Researcher: What surface does this antibody Fv cover on the growth inhibitor PemK from Hyphomicrobiales?

Target: MTTDQFKEGHVVEYSYLWKWQAELDRTEGEKDRPACVAMMIKDSVRNLTHLVILPISGTPPKSDQIAIEIPLLELKRAGLTEAKRGWITVSEYNYDILERSWDFPINRPPLGRFSRPFLKQIQSAVLPTIRGKTGRVDRTM

Starting Fv: VH: QVQLVQSGAEVKKPGASVKVSCKAFGYTFTYYTIHWVRQAPGQGLEWVGWINPENGDTRYAQKFQGRVTMTRDTSISTAYMELSRLRSDDTAVYYCARSAEFWQPLIASWGQGTMVTVSS VL: DIQMTQSPSSVSASVGDRVTIACQASQYIQNRLNWYQQRPGKAPQLLIYKASSLESGVPSRFSGSGSGTDFTLTINSLQPEDFATYYCQQVSLPRYTFGGGTKLEIK

Here is the predicted structure of the unmutated complex.
């Protein structure tokens, strides 16, 4: 598998680190989970691809999280066919670099891909989190 | 060539503070994390913390939280570590070190070390 | 902070020997484990990153293995320049932690 196969809106199994885990130095229960490549930002100077990765959960958001409930058709497009309900969290994200990631599954195909309209909804919702500097967990550190 | 040049040895009394400098050469200072690692005589390595020179963000080992402050001056490509309320067991060589290549969680380029001695 | 336990604390060996050094994390760290070599009077140098990847210029007699919580550094056919202290380091969370070190001495 090569890095060229990955696009915005793809859903992958990713070792996502929740903001509360990073704050408390906790790794207990960390496992791969479905996550969306919400943004891919090409850095042509360094020839690197910056990633904004959002977690998908089968349970409703906690009181300190903001999430979008995923329409059933989008769950199917994402390859999450066993899920009846799902939420994508937009109040936090993992930052990574595609070409240098220790966590991104470059050797496995994506599970599926959200539609462009739904991806745009996700991107609009996460933008305040990116600009606000409060929801970033940096996986390159 | 990447080079980190640290300030000279310090002798301090208990209760004082020390500020060690680390000047970077041969690369774009703001692109790489600076780590501070210490080593007491005859002992192992101990990670003190890191600073992101681009935005000044820091993270400290819990043992040093409240006593260490890491800063930088990007205009002179220099990082600083200040340790306050010194004790005799703070006697160590203090290294600054740069993260490896872009965007990887590892330490590759080390300064020469600064001996800090705390004695009554 | 994640605790890193190295064993043994020291080992005596002869040139040509095979040496194995162990490192154990107090929590799951996947493959986020690096190995450093420190010769007397010198700053540490990176040997292995991501548990098993050799840093550029490191001889192939060095190898790393393991994942999760249990990791091993192996030196095949020990050379005179390999007598040094070896440290593991976890980088799974924003706070890094070194192991206590293993001193490798000539027998």

Modeller: Mostly loops: a stretch around Asp25 and Thr27, another bearing Trp102, and the tail ending in Met141, along with a patch at Arg46 and Leu48. Binder residues always carry VH or VL here, and numbering is sequential along each chain. All the structures and outcomes are computed predictions, with no laboratory measurement behind them.

Researcher: The first trial changes VL arginine 32 to alanine. What happens?

Modeller: The variant is expected to be a much weaker binder than the start. VL Arg32 lies against Trp102, forms a salt bridge with Asp103 and hydrogen-bonds to the Arg139 backbone. Alanine has neither the reach nor the charge, which may be why no reliable pose emerges.

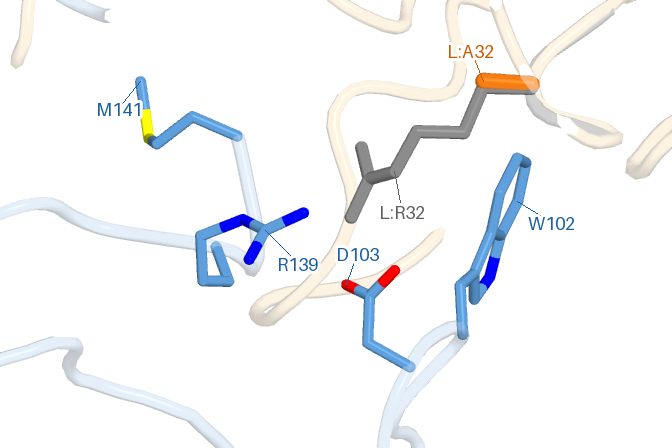
VL arginine 32 to alanine, overlaid on the earlier pose, with the old side chain gray, the new one orange, and target Trp102, Asp103 and Arg139 blue. These views use one predicted model apiece and draw its polar contacts as dashes; some don't hold up in repeat predictions, and the text doesn't count them.

Researcher: And VH phenylalanine 102 to alanine?

Modeller: Predicted binding is about the same, so the start remains the running best. The ring's packing against Arg46 and Leu48 goes, and alanine only grazes Arg100. VH Gln104 gains hydrogen bonds to the Arg100 and Thr140 backbones, perhaps compensating.

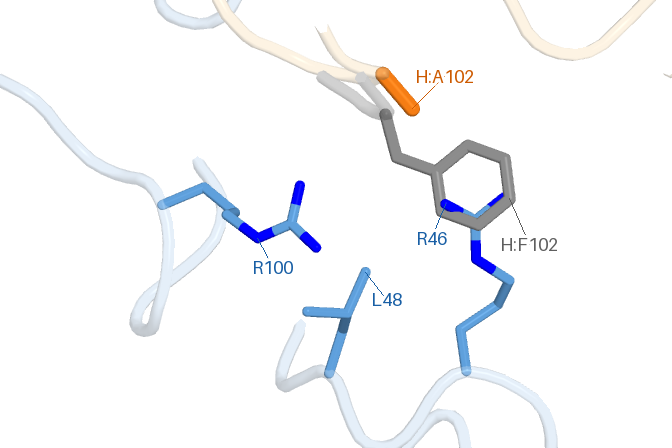
VH phenylalanine 102 to alanine, with target Arg46, Leu48 and Arg100.

Researcher: What about VH tryptophan 103 to tyrosine?

Modeller: This is expected to be a much stronger binder, and it becomes the running best. Tyrosine keeps the contacts with Leu48 and Thr140, adds Ile97 and hydrogen-bonds to Arg46. Elsewhere, VH Glu54 pairs with Arg46, and VH Gln104 bonds to the Arg100 and Thr140 backbones. The smaller ring seems to fit this partly hydrophobic patch better.

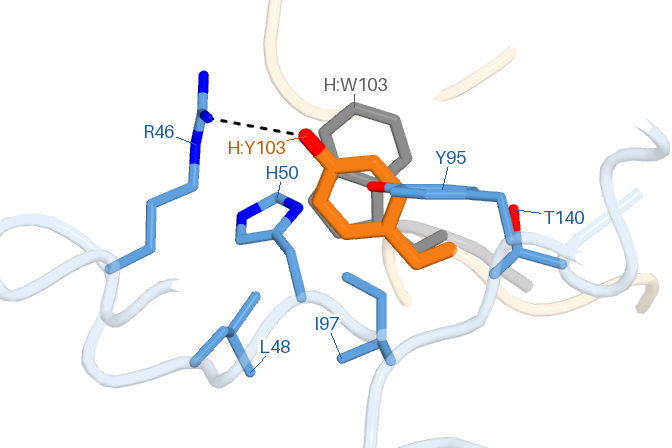
VH tryptophan 103 to tyrosine, with target Arg46, Leu48, Ile97 and Thr140.

Researcher: How about VH tryptophan 50 to tyrosine with VL tyrosine 96 to isoleucine?

Modeller: A much weaker binder is expected. Both original rings rest against Met141, and the variant cannot be placed with confidence. Smaller side chains may leave the methionine poorly enclosed, though the blame cannot be divided between them.

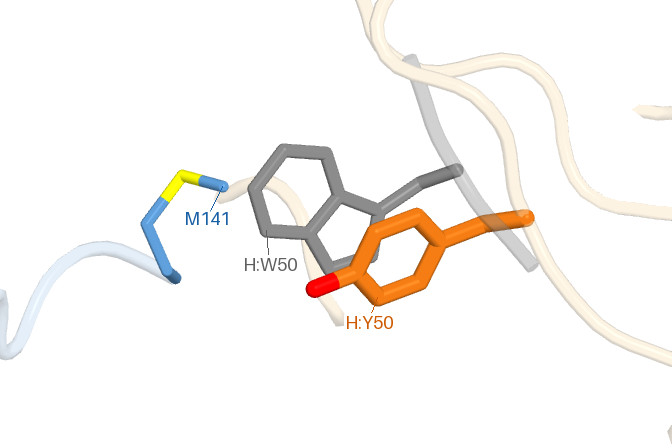
VH tryptophan 50 to tyrosine, beside target Met141.

Researcher: And VL serine 92 to tyrosine?

Modeller: It is expected to be a far weaker binder than the running best. The serine only brushes Thr27 and Glu30, so lost contacts hardly explain this. The ring may be hard to accommodate in this design, but without a dependable pose that is a guess.

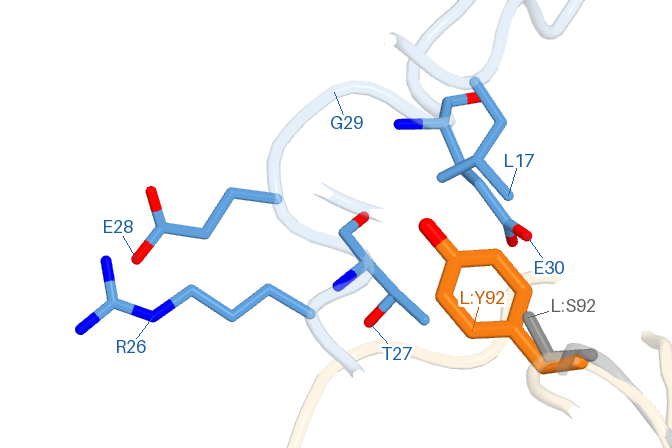
VL serine 92 to tyrosine, overlaid on the earlier pose near target Leu17, Thr27 and Glu30.

Researcher: What comes of VL arginine 32 to tyrosine plus VL asparagine 34 to glycine?

Modeller: The pair is expected to give a much weaker binder, with no trustworthy pose. Tyrosine might still stack on Trp102, but it cannot replace the salt bridge to Asp103. VL Asn34 only skims Trp102, although glycine there could loosen its own loop.

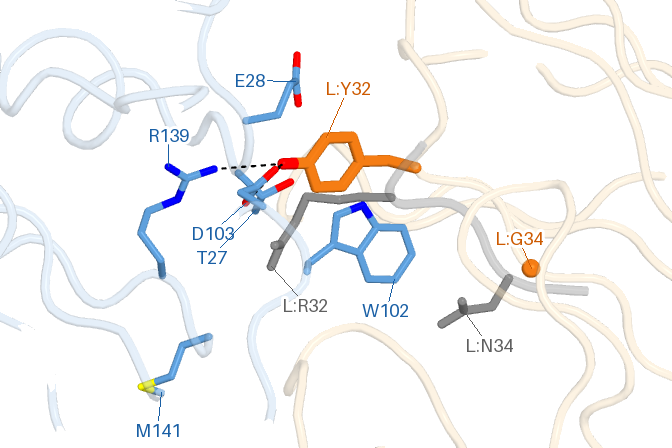
VL arginine 32 to tyrosine and VL asparagine 34 to glycine, with target Trp102, Asp103 and Arg139.

Researcher: And VH tryptophan 50 to proline with VL asparagine 34 to arginine?

Modeller: Again the expectation is a far weaker binder, and its placement is uncertain. Proline removes an aromatic face from Met141 and may distort the backbone, while arginine adds bulk and charge near Trp102. Either could be responsible.

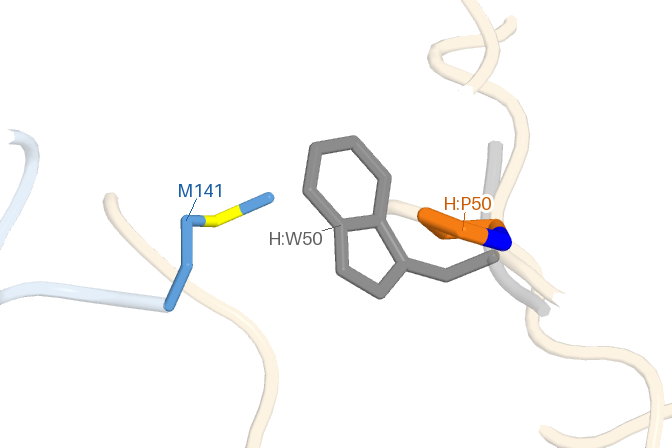
VH tryptophan 50 to proline, overlaid on the earlier pose beside target Met141.

Researcher: What about VH proline 105 to glycine and VL valine 91 to leucine?

Modeller: That variant is expected to be a much weaker binder. VH Pro105 touches Trp102 and Met141, and VL Val91 also meets Trp102. No convincing pose remains, possibly because glycine gives up packing and rigidity, or because leucine crowds the tryptophan.

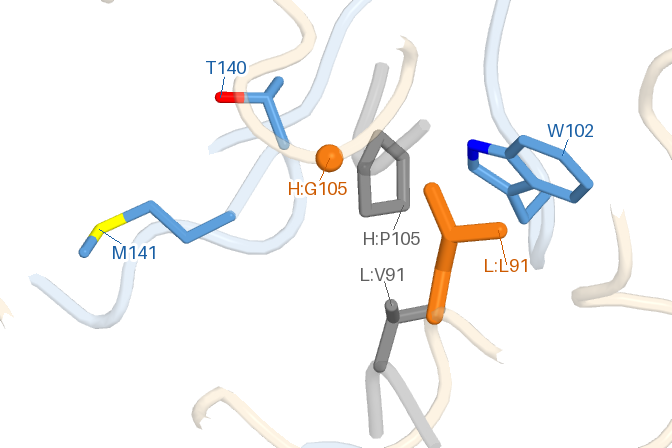
VH proline 105 to glycine and VL valine 91 to leucine, with target Trp102, Thr140 and Met141.

Researcher: How does VL glutamine 27 to alanine fare alongside VL lysine 50 to serine?

Modeller: Together they are expected to make a far weaker binder. VL Gln27 hydrogen-bonds to the Asp25 and Thr27 backbones and the Thr27 side chain, while VL Lys50 lies along Trp102. Both replacements are probably too short for those roles, and the pose is unresolved.

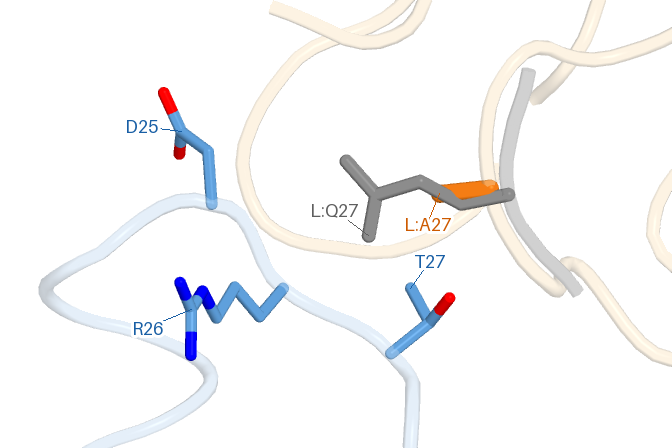
VL glutamine 27 to alanine, overlaid on the earlier pose with target Asp25, Arg26 and Thr27.

Researcher: And VH phenylalanine 102 to glutamate with VL serine 92 to tyrosine?

Modeller: A stronger binder is expected, and both substitutions join the running best. VH Glu102 trades packing on Arg46 and Leu48 for a salt bridge with Arg46, and its backbone bonds to Arg100. VL Tyr92 reaches further than serine, lying against Leu17 and Thr27 and hydrogen-bonding to Ser15. VL Arg95 gains a bond to the Glu23 backbone, while Arg46 loses its links to VH Glu54 and VH Tyr103.

The same tyrosine was strongly unfavorable alone, so its effect evidently depends on the glutamate. Glutamate has no trial by itself, which leaves open whether it needs the tyrosine.

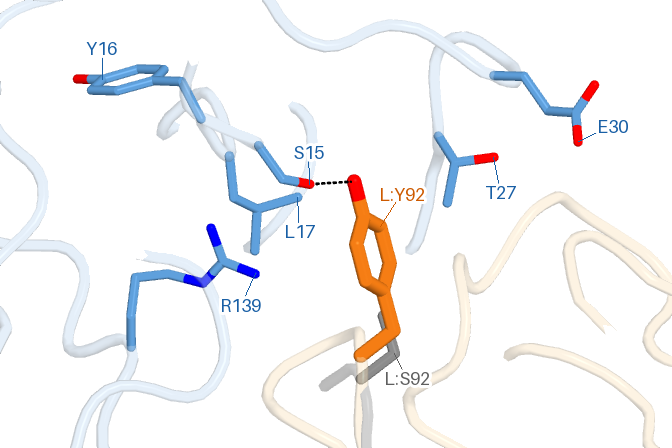
VL serine 92 to tyrosine, with target Ser15, Leu17, Thr27 and Glu30.

Researcher: What does VL glutamine 30 to asparagine do?

Modeller: The result is expected to be a stronger binder and becomes the running best. Glutamine makes only glancing contact with Ser15, Asp32 and Asp103, and the shorter amide still just grazes Ser15 and Asp103. The contacts do not explain the gain.

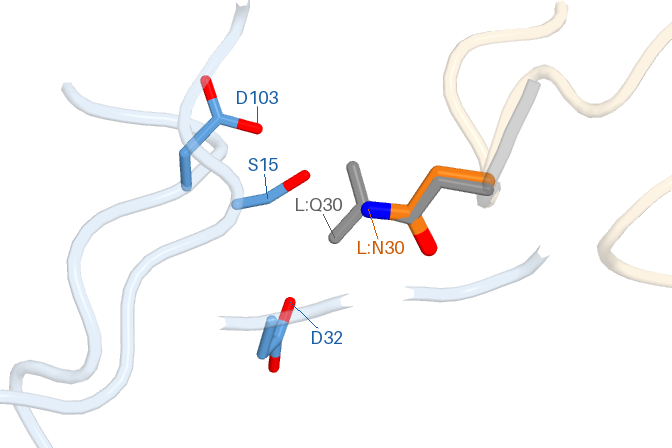
VL glutamine 30 to asparagine, with target Ser15, Asp32 and Asp103.

Researcher: And VH glutamine 104 to histidine with VL glutamine 27 to histidine?

Modeller: This is expected to be a much weaker binder, lacking a reliable pose. VH Gln104 bonds to the Arg100 and Thr140 backbones and touches Trp102, and VL Gln27 bonds to the Asp25 and Thr27 backbones. Histidine can hydrogen-bond too, but its rigid ring may miss the geometry that a flexible amide reaches.

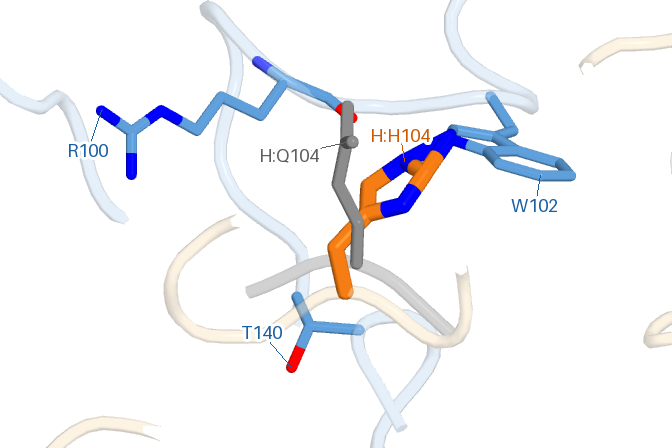
VH glutamine 104 to histidine, with target Arg100, Trp102 and Thr140.

Researcher: What about VH tyrosine 103 to glycine?

Modeller: A far weaker binder is expected. The ring nestles against Leu48, Ile97, Arg100 and Thr140, whereas glycine loses Leu48 and scarcely reaches the others. VH Gln104 also loses its Arg100 bond and Trp102 contact, suggesting that the ring steadies the loop. New packing by VH Glu102 and VL Val91 does not make up for it.

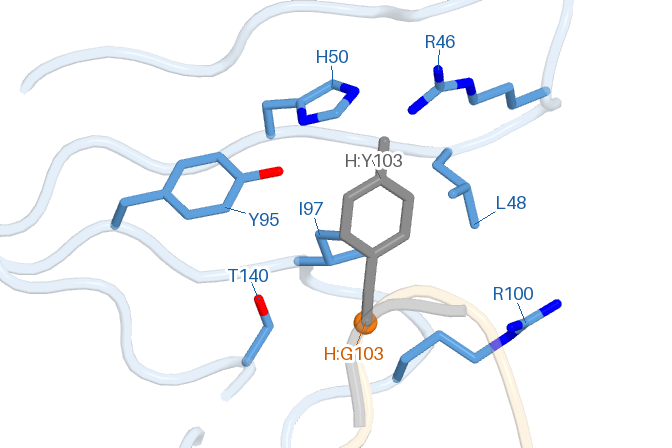
VH tyrosine 103 to glycine, with target Leu48, Ile97, Arg100 and Thr140.

Researcher: How about VH threonine 33 to aspartate plus VH glutamate 102 to aspartate?

Modeller: The variant is expected to be a much weaker binder, and no clear pose emerges. The first substitution puts a charge where threonine meets the nonpolar side chain of Met141. The second shortens the acid that reaches Arg46. Either could be costly.

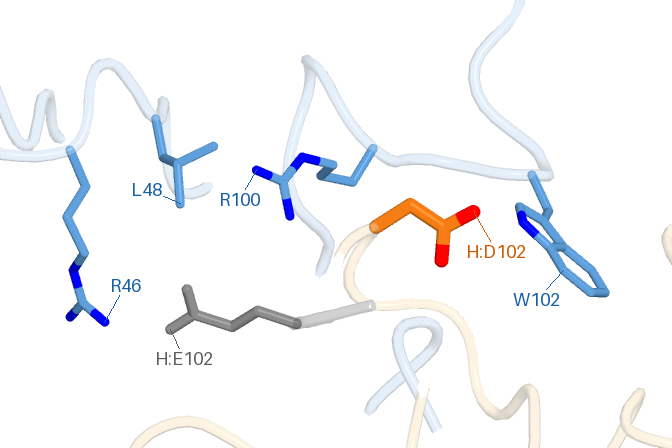
VH glutamate 102 to aspartate, overlaid on the earlier pose with target Arg46, Leu48 and Arg100.

Researcher: And VL lysine 50 to tryptophan?

Modeller: That too is expected to be a far weaker binder. The slender lysine lies against Trp102, and with tryptophan the Fv has no dependable placement. Several binder residues already surround Trp102, so there may be no room for a large ring.

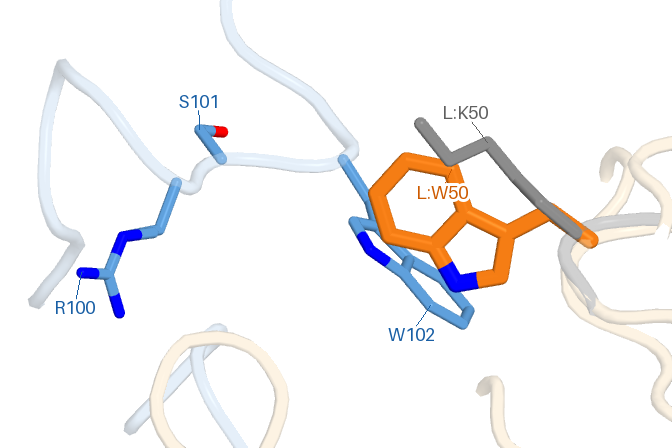
VL lysine 50 to tryptophan, overlaid on the earlier pose with target Arg100, Ser101 and Trp102.

Researcher: What follows from VL proline 94 to arginine?

Modeller: A much weaker binder is expected, with its pose in doubt. The proline rests on Ala22 and probably shapes the loop that presents VL Leu93 and VL Arg95 to Asp25. A flexible arginine would give up that restraint.

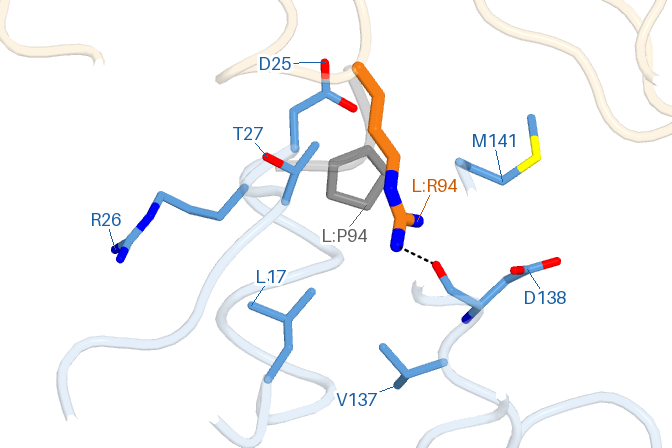
VL proline 94 to arginine, with target Leu17, Asp25, Arg26 and Thr27.

Researcher: And VH tyrosine 103 to asparagine with VL tyrosine 28 to lysine?

Modeller: This pair is expected to yield a far weaker binder. VH Asn103 keeps Ile97 and Thr140 but loses Leu48 and Arg100. VL Tyr28 covers Gly29 and Glu30 and bonds to Thr27 through its backbone, whereas lysine makes no lasting contact. The pose also shifts, and losing either ring could account for the decline.

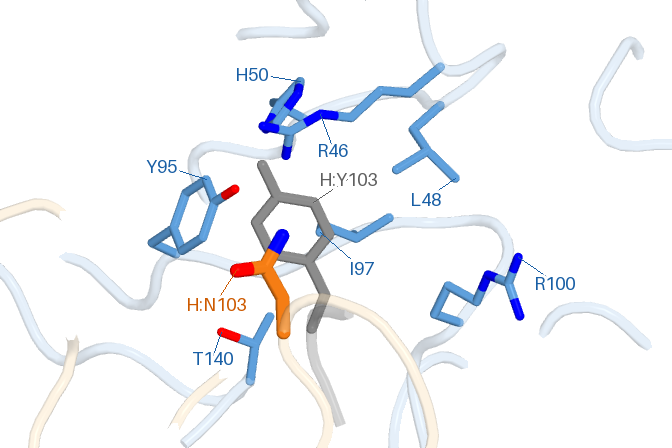
VH tyrosine 103 to asparagine, with target Leu48, Ile97, Arg100 and Thr140.

Researcher: Which design is best overall?

Modeller: The one carrying VH Glu102, VH Tyr103, VL Asn30 and VL Tyr92. It is expected to be a much stronger binder than the start, and its interface is confidently predicted.

Its sequence: VH: QVQLVQSGAEVKKPGASVKVSCKAFGYTFTYYTIHWVRQAPGQGLEWVGWINPENGDTRYAQKFQGRVTMTRDTSISTAYMELSRLRSDDTAVYYCARSAEEYQPLIASWGQGTMVTVSS VL: DIQMTQSPSSVSASVGDRVTIACQASQYINNRLNWYQQRPGKAPQLLIYKASSLESGVPSRFSGSGSGTDFTLTINSLQPEDFATYYCQQVYLPRYTFGGGTKLEIK

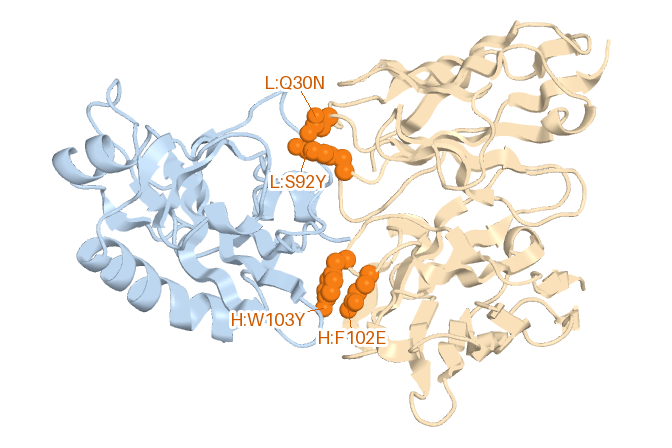
The whole final complex, with the target pale blue, the binder pale orange and side chains that differ from the start as orange spheres.

Researcher: So what does this target want from a binder?

Modeller: The predictions favor enclosing Trp102 with VH Pro105, VH Leu106, VL Tyr49, VL Lys50 and VL Arg32, whose positive charge also pairs with Asp103. For Met141 they favor aromatic walls from VH Trp50 and VL Tyr96, beside an uncharged VH Thr33. On the Leu48 and Ile97 patch, tyrosine at VH 103 is preferred over tryptophan or glycine.

Around those anchors, they favor glutamate at VH 102 facing Arg46, in combination with tyrosine at VL 92, and glutamines at VH 104 and VL 27 to bond with the target backbone. Asparagine is preferred at VL 30 for unclear reasons. They argue against trimming VL Arg32, putting a bulky ring at VL 50 or adding VL Tyr92 alone, and they suggest keeping the loop prolines at VL 94 and VH 105.